Mutating a nanobody against a bacterial acylphosphatase

The target, a bacterial acylphosphatase: MSRVKLRIRGRVQGVGFRHFARLEAEKYGLVGHTKNRIDGSVEIEVQGDKTSIQSFIGAMHIGPGYAEVGSVEITEIEENPYEKTFRVIF

The starting nanobody, numbered sequentially along the chain: QVQLVESGGGLVQSGDSLRLSCTASGRISDDDEMGWYRQAPGKRRELVADINYEGESNYADSVKGRFTISRDNTKDTVYLQMNSLKPEDTAVYYCNAESYLLYPAYWGKGTQVTVSS

A model of the two together, with the target as the first chain:
Amino acid sequence: MSRVKLRIRGRVQGVGFRHFARLEAEKYGLVGHTKNRIDGSVEIEVQGDKTSIQSFIGAMHIGPGYAEVGSVEITEIEENPYEKTFRVIF
Amino acid sequence: QVQLVESGGGLVQSGDSLRLSCTASGRISDDDEMGWYRQAPGKRRELVADINYEGESNYADSVKGRFTISRDNTKDTVYLQMNSLKPEDTAVYYCNAESYLLYPAYWGKGTQVTVSS
Repeated sequence: MSRVKLRIRGRVQGVGFRHFARLEAEKYGLVGHTKNRIDGSVEIEVQGDKTSIQSFIGAMHIGPGYAEVGSVEITEIEENPYEKTFRVIF
Repeated sequence: QVQLVESGGGLVQSGDSLRLSCTASGRISDDDEMGWYRQAPGKRRELVADINYEGESNYADSVKGRFTISRDNTKDTVYLQMNSLKPEDTAVYYCNAESYLLYPAYWGKGTQVTVSS
């Protein structure tokens, strides 16, 4: 089990990216959270099986239909064993 | 299909207040987030505030303490109370709803807010 933080830049806010991320995380059994950043980026922390995280990252490079993903920055971070869902946070 | 209709924009002086309203017509789910974005001439559209169904909210640093987002789920309406307006708040303000159902997002046509010094 591992945890990563993604910072997604481009035309990615107001396009349903956070819900897209939640649906993809649930599809792969991943936990974590996502939020809009004031700099226009979407931040995601996602945790679970390494293979599932790779599939999730692939989906984030695509995004929902109206998104234009410019970059996806990925950082390994410390696990949170108490998270049990994937949530949109504020 | 959902339509978002904004109202409440206008021309005001620095220090004034305005209240924007945005009403959704059509199908809106309990999971939808609603929010306000703004776009000044020559700038990119930026997040001003968003709010989920439960009332949790997030604000741009430039408006924190001056603007308040709220929603009335019985009317499918989101509000932006804008106090202590500044000329730099001048922009077209857009209502947005993000939905996971059929389409990922909906946008209003925008309402102009102009703050003179």

All structures and outcomes here are computed predictions, and none has been tested experimentally.

The first variant is Y59R, in the binder's CDR2, where Tyr59 only grazes the target's Ile38. With Y59R, the binder is predicted to bind more tightly. Arg59 makes no more contact than the tyrosine, but the neighboring Ala60 now packs against Ile38, so the benefit may be indirect. This variant becomes the reference, the design that gets mutated and compared against until another beats it.

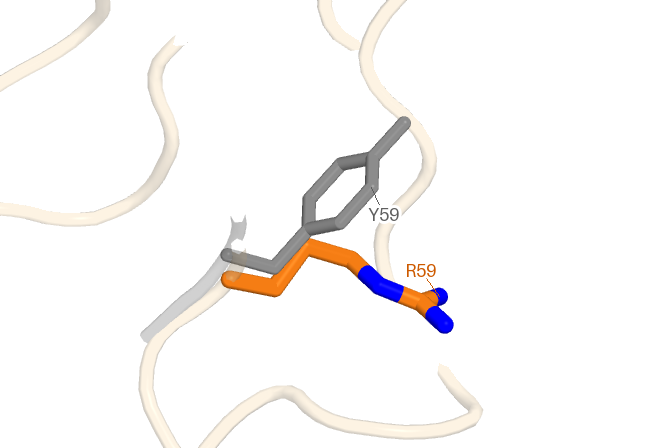
Y59R, with the old side chain gray and the new one orange; target residues are blue in close-ups, but none is near enough to be drawn here. Here and below, any dashes link polar atoms that lie close in one sampled model; the discussion ignores those that don't recur across predictions.

N96F replaces a CDR3 asparagine that rests on the target's Gly14 and hydrogen-bonds to its backbone. Applied to the reference, it strongly disfavors predicted binding. No reliable complex emerges, probably because a phenyl ring cannot make that bond and is too bulky so near the target's main chain. Asn96 stays.

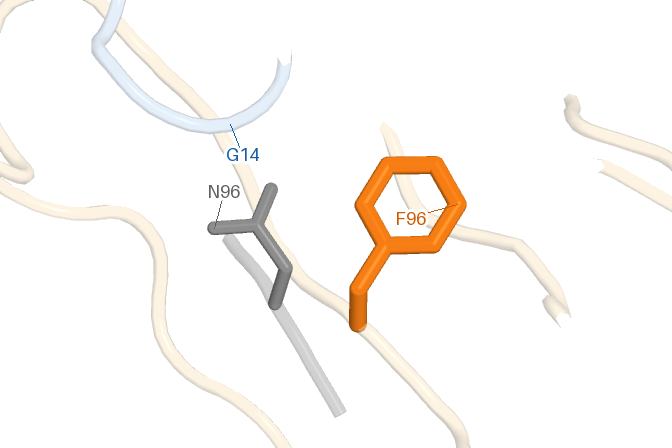
N96F with the target's Gly14.

Y100Q changes a CDR3 tyrosine lying against His19 and Leu23 on a target helix. The mutation is neutral for predicted binding. Glutamine packs on the same residues, suggesting that an aromatic ring is not required in this arrangement. The reference keeps Tyr100.

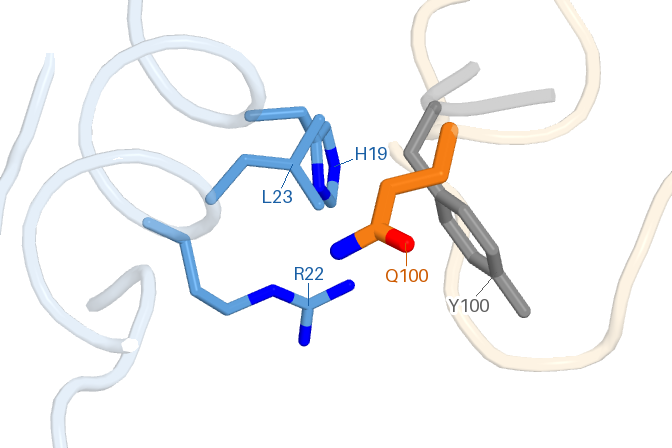
Y100Q with the target's His19, Arg22 and Leu23.

N58R is in CDR2, where Asn58 sits against the target's C-terminal Phe90. With this mutation, the modelled binder holds the target more tightly. Arg58 keeps the Phe90 contact and also hydrogen-bonds to the backbone of the target's Asn36, plausibly thanks to its long reach and donor-rich tip.

The interface rearranges as well. The binder's Glu33 trades its hydrogen bond to His19 for a salt bridge with Arg18, its Tyr37 hydrogen-bonds to Gln13, and its Tyr100 packs on Val88. Its Asp31 lets go of the target's His19 and Arg22. The gain may belong to this whole shift, and N58R is carried forward.

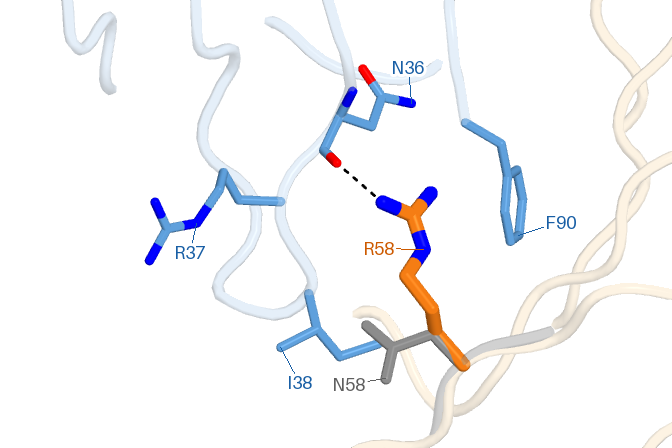
N58R with the target's Asn36, Arg37, Ile38 and Phe90, the old binder superimposed on the new pose.

I51V shortens a CDR2 isoleucine that only brushes the target's Phe90. It leaves predicted binding about where it was. Valine is just as marginal a contact, so the missing carbon seems to matter little. The reference is unchanged.

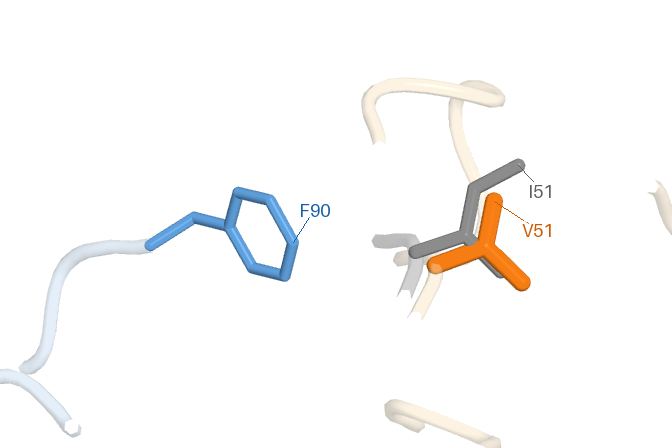
I51V with the target's Phe90.

The next variant is D31N+I51V+A105G. Asp31 in CDR1 now has no stable contact, Ile51 skims the target's Phe90, and Ala105 in CDR3 packs on the target's Gly14. The combination is favorable for predicted binding. Asn31 stays out of contact, Val51 remains peripheral, and Gly105 just grazes Gly14 and Gly16, so the contacts do not explain the gain. I51V did little alone, which hints at the other mutations without separating them. All three enter the reference.

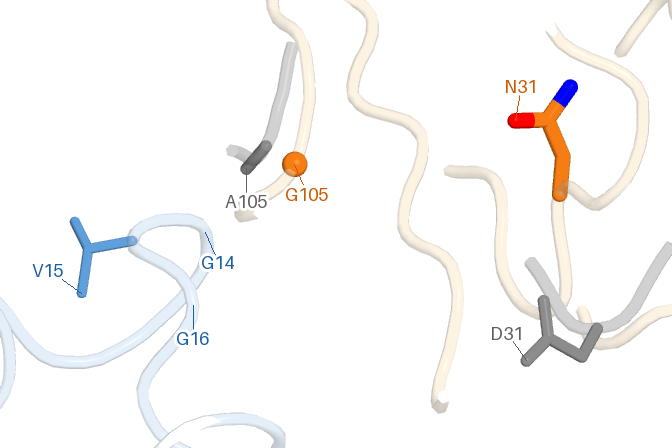
A105G and D31N with the target's Gly14, Val15 and Gly16.

E98Q takes the charge off a CDR3 glutamate that forms a salt bridge with the target's Arg18. With E98Q, the binder is expected to bind less tightly. Gln98 still hydrogen-bonds to Arg18 and is nearly the same shape, so the negative charge is probably what counts. That suits a site next to the Gly14 to Gly16 loop, whose backbone NH groups can also welcome a carboxylate. Glu98 stays.

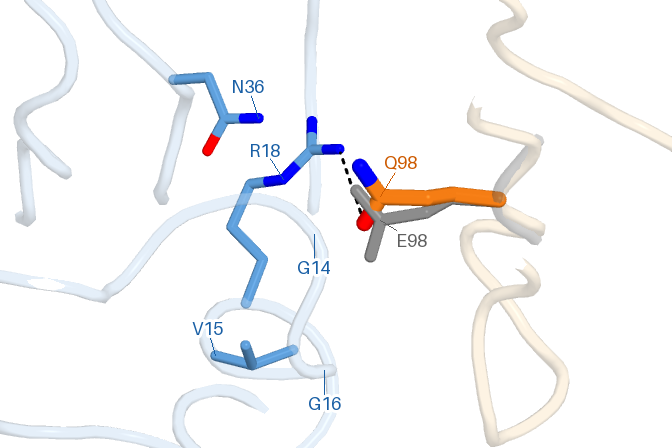
E98Q with the target's Gly14, Val15, Gly16, Arg18 and Asn36.

R58M replaces the arginine that packs on the target's Asn36 and Phe90 and bonds to the Asn36 backbone, while sitting near the like-charged Arg18. It disfavors binding in the prediction. Met58 packs on Ile38 instead. The binder's Glu33 returns from Arg18 to His19 as its Asp50 picks up Arg18, while its Tyr37 loses the bond to Gln13 and its Glu56 leaves Phe90.

This partly undoes the shift seen with N58R. Methionine is long but cannot donate a hydrogen bond, which suggests that arginine's polar tip is worth more than any repulsion costs. Arg58 is retained.

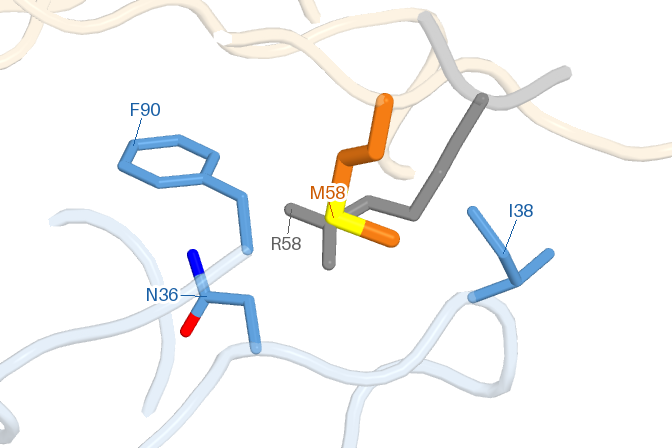
R58M with the target's Asn36, Ile38 and Phe90.

V51I+L101Y+G105Q alters three light contacts: Val51 with the target's Phe90, Leu101 in CDR3 with His19 and Arg22, and Gly105 with Gly14 and Gly16. Together they are neutral for computed binding. Ile51 remains marginal, but Tyr101 packs on Arg22 and bonds to His19 through its backbone, and Gln105 lies along Gly14, Val15 and Gly16. The binder's Tyr103 also settles on Phe20 and Leu23.

The extra contact brings no net gain, perhaps partly because the binder's Arg45 now approaches the target's Arg11. None of these mutations is kept.

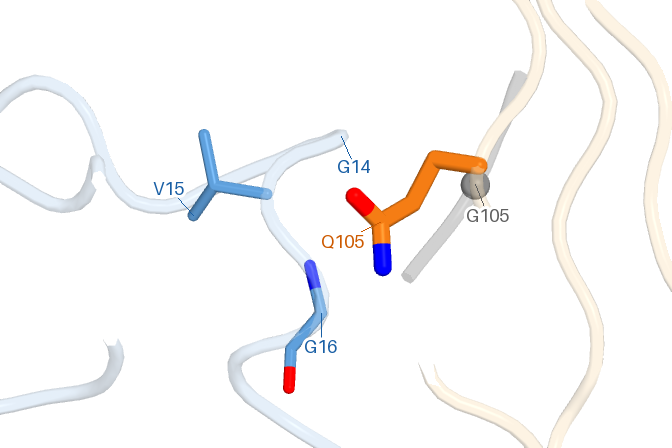
G105Q with the target's Gly14, Val15 and Gly16.

In S57G+R59H+E98Y, the CDR2 residues Ser57 and Arg59 start out just skimming the target's Phe90 and Ile38, while Glu98 pairs with its Arg18. With these mutations, the binder is predicted to bind far less tightly. It has no dependable pose to inspect. Given E98Q, swapping the carboxylate for a bulky ring is the leading suspect, though the CDR2 changes may contribute. The reference stands.

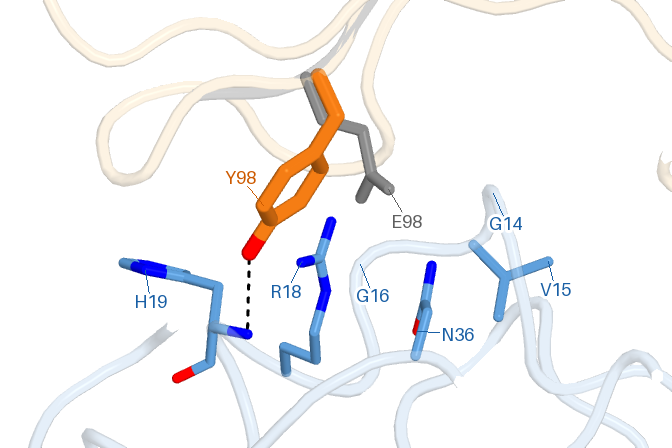
E98Y with the target's Gly14, Val15, Gly16, Arg18, His19 and Asn36.

E33P+E98K+Y100F changes both glutamates that pair with the target's Arg18. Glu33, in CDR1, also touches Phe90, and Tyr100 packs on Val88 while its backbone bonds to His19. Applied to the reference, the set heavily disfavors predicted binding, and the binder cannot be placed with confidence. Removing both acids and putting a lysine near Arg18 would likely turn attraction into repulsion, although no single mutation is isolated. The variant is dropped.

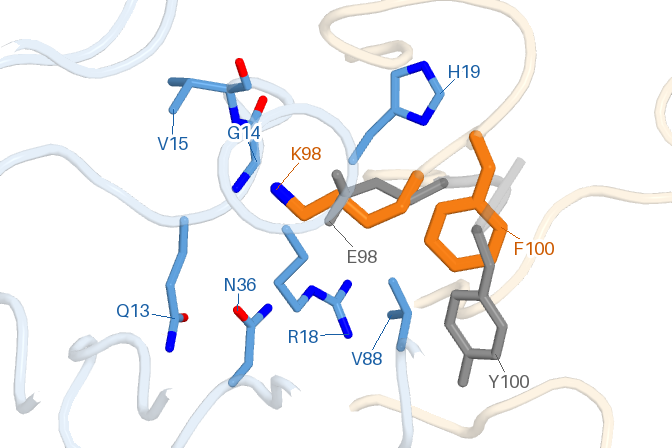
Y100F and E98K with the target's Gln13, Gly14, Val15, Arg18, His19, Asn36 and Val88, the variant superimposed on the earlier design's pose.

R58H returns to the arginine that spans the target's Asn36 and Phe90. This mutation is highly unfavorable for predicted binding. His58 packs on Ile38 and Phe90 but makes no bond to Asn36. Asparagine and methionine lacked that bond too, so the position seems to need both length and a hydrogen-bond donor, though the contacts do not show why histidine costs so much. Arg58 stays.

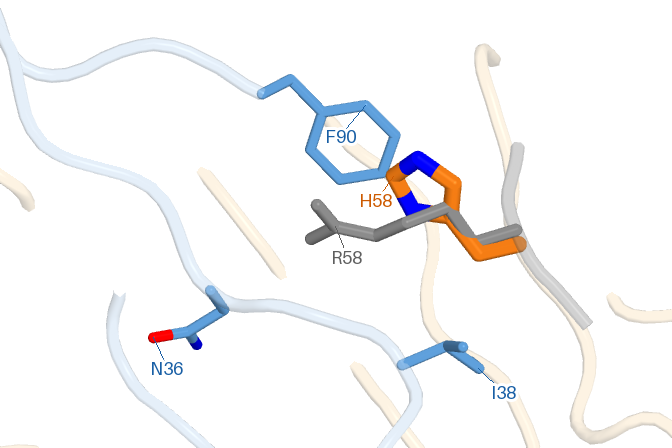
R58H with the target's Asn36, Ile38 and Phe90.

D30S+L101S+L102R changes Asp30 in CDR1, which has no lasting contact, and two CDR3 leucines that brush the target's His19, with Leu101 also near Arg22. With this set, the binder appears in the model to bind more tightly. Ser30 remains out of contact and Arg102 only grazes His19, but Ser101 bonds to His19 through its backbone. The binder's Glu98 gains a hydrogen bond to the Gly14 backbone, and its Tyr103 packs on Phe20 and Leu23.

Replacing two lightly engaged leucines with polar residues may let CDR3 seat better. However, similar His19 and Tyr103 contacts appeared in the neutral variant containing L101Y, so they are unlikely to be the whole reason. The three mutations are carried forward together.

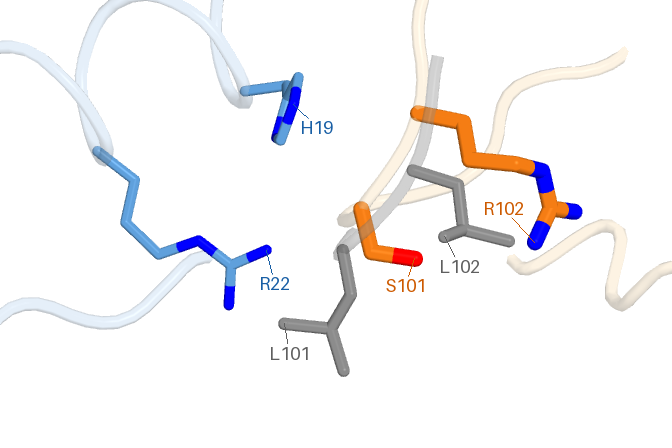
L101S and L102R with the target's His19 and Arg22.

R58P+S101A+Y103F involves Arg58 at the target's Asn36 and Phe90, Ser101 at His19, and Tyr103, which covers Gly16, His19, Phe20 and Leu23. The combination sharply disfavors computed binding and yields no trustworthy pose. Proline is the likeliest culprit, since it constrains the backbone and the other replacements of Arg58 also did poorly, but the CDR3 mutations are not cleared. None is adopted.

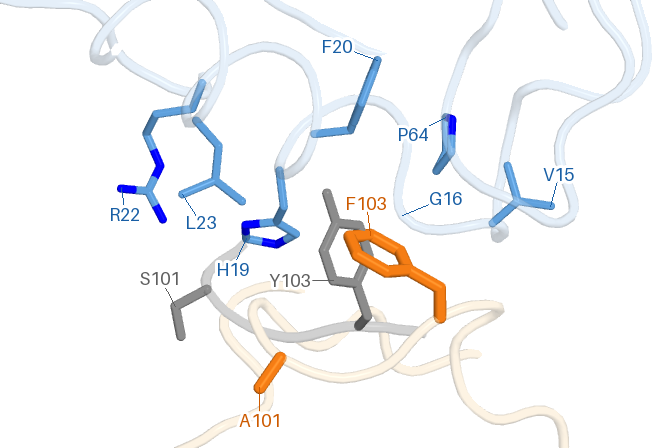
Y103F and S101A with the target's Val15, Gly16, His19, Phe20, Arg22, Leu23 and Pro64.

S101R enlarges the serine whose backbone bonds to the target's His19. It is neutral for predicted binding. Arg101 makes the same main-chain bond, which probably explains why such a different side chain is tolerated. The reference keeps Ser101.

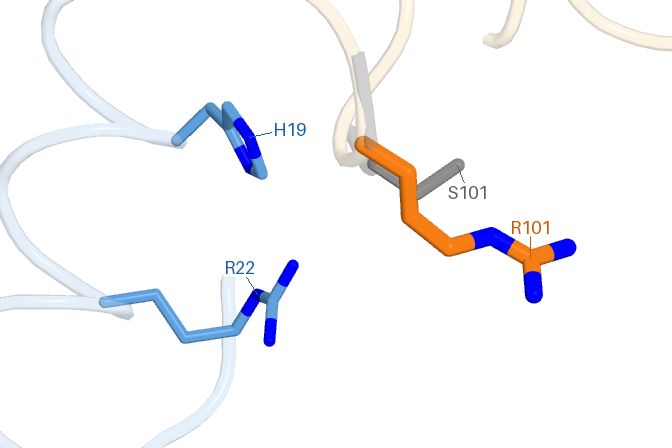
S101R with the target's His19 and Arg22.

In D50Y+Y100K+G105T, Asp50 in CDR2 starts against the target's Phe90, Tyr100 contacts His19 and Val88, and Gly105 skims Gly14 through Gly16. With these mutations, predicted binding is much weaker. Tyr50 still packs on Phe90, and Lys100 keeps Val88 but loses the His19 bond. Thr105 packs on Gly14 and Val15, both it and the binder's Asn96 bond to the Gly14 backbone, and Glu98 packs on Gly16. Meanwhile the binder's Arg58 stops packing on Asn36 and moves away from Arg18, and its Tyr103 leaves Leu23.

Losing an acid and adding a base near Arg18 may outweigh the new contacts, but the blame cannot be divided. The reference is unchanged.

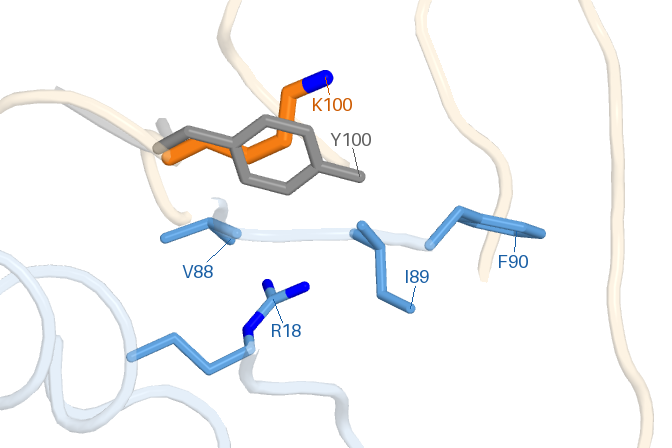
Y100K with the target's Arg18, Val88, Ile89 and Phe90.

E56D+S101T+Y103P changes Glu56, which rests on the target's Phe90 from CDR2, along with Ser101 at His19 and Tyr103 across Gly16, His19, Phe20 and Leu23. Applied to the reference, it makes little difference to predicted binding. Asp56 keeps Phe90, Thr101 only brushes His19 and Arg22, and Pro103 packs on His19 alone. The broad tyrosine contact and the bond from position 101 thus look dispensable, unless something compensates, such as the binder's Arg58 no longer sitting close to Arg18. The mutations are not kept.

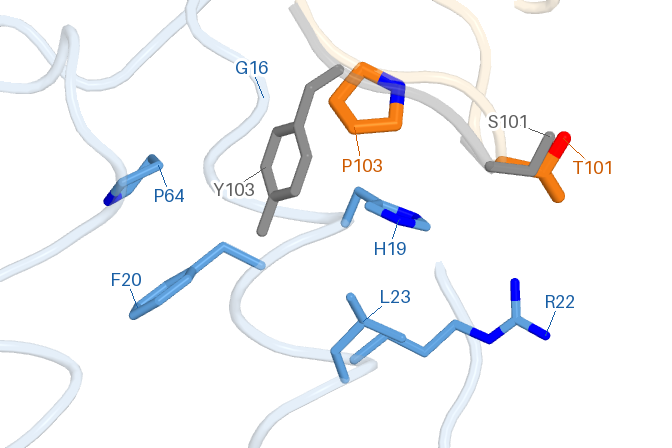
Y103P and S101T with the target's Gly16, His19, Phe20, Arg22, Leu23 and Pro64.

R102K swaps an arginine that makes only glancing contact with the target's His19. It is neutral for modelled binding. Lysine keeps both the charge and the slight contact, so the two look interchangeable here. Arg102 stays.

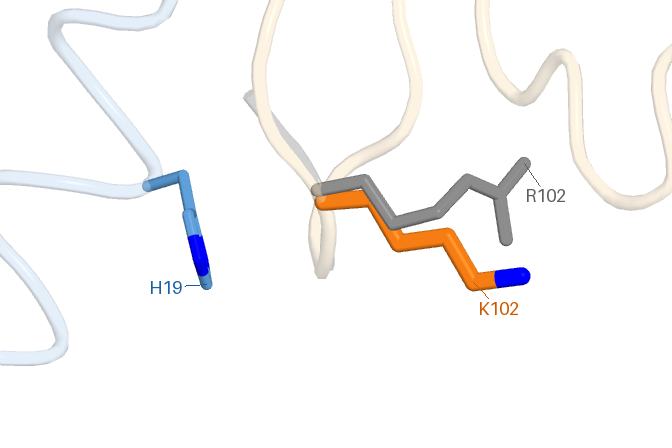
R102K with the target's His19.

The best design overall is the reference carrying D30S+D31N+I51V+N58R+Y59R+L101S+L102R+A105G. It has a confidently modelled interface and is predicted to bind far better than the starting nanobody.

Its sequence: QVQLVESGGGLVQSGDSLRLSCTASGRISSNDEMGWYRQAPGKRRELVADVNYEGESRRADSVKGRFTISRDNTKDTVYLQMNSLKPEDTAVYYCNAESYSRYPGYWGKGTQVTVSS

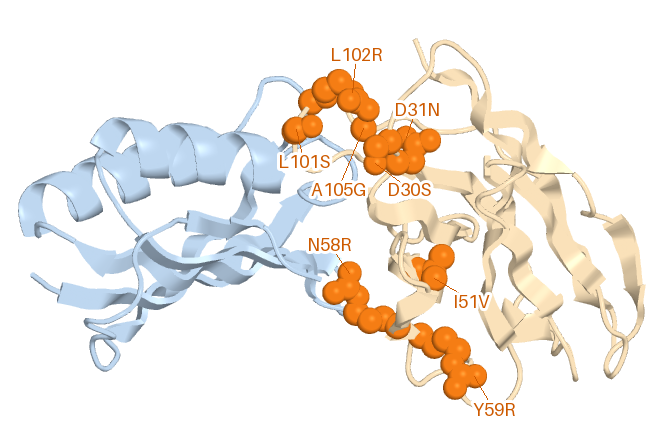
The final complex, with the target pale blue, the binder pale orange and the side chains that differ from the start as orange spheres.

For this target, the predictions favor negative charge facing Arg18, supplied by the binder's Glu98 with Glu33 alongside. They also favor arginine at binder position 58, long enough to lie on Phe90 and donate a hydrogen bond to the Asn36 backbone. Near the target's Gly14, the small, polar Asn96 is much preferred to phenylalanine. The binder's Tyr37 on Gln13, Trp107 on Gly14, Leu47 on Ile38, Pro104 on Tyr66 and Asn52 on Phe90 also contribute contacts, but were never varied.

Binder positions 101 to 103, along the His19 helix, appear more forgiving, as does position 51, and adding contacts along that helix is no guarantee of better predicted binding. What the predictions disfavor is neutralizing Glu98, replacing Arg58, putting a bulky ring at 96, and combinations that remove acids or add lysine around the target's Arg18.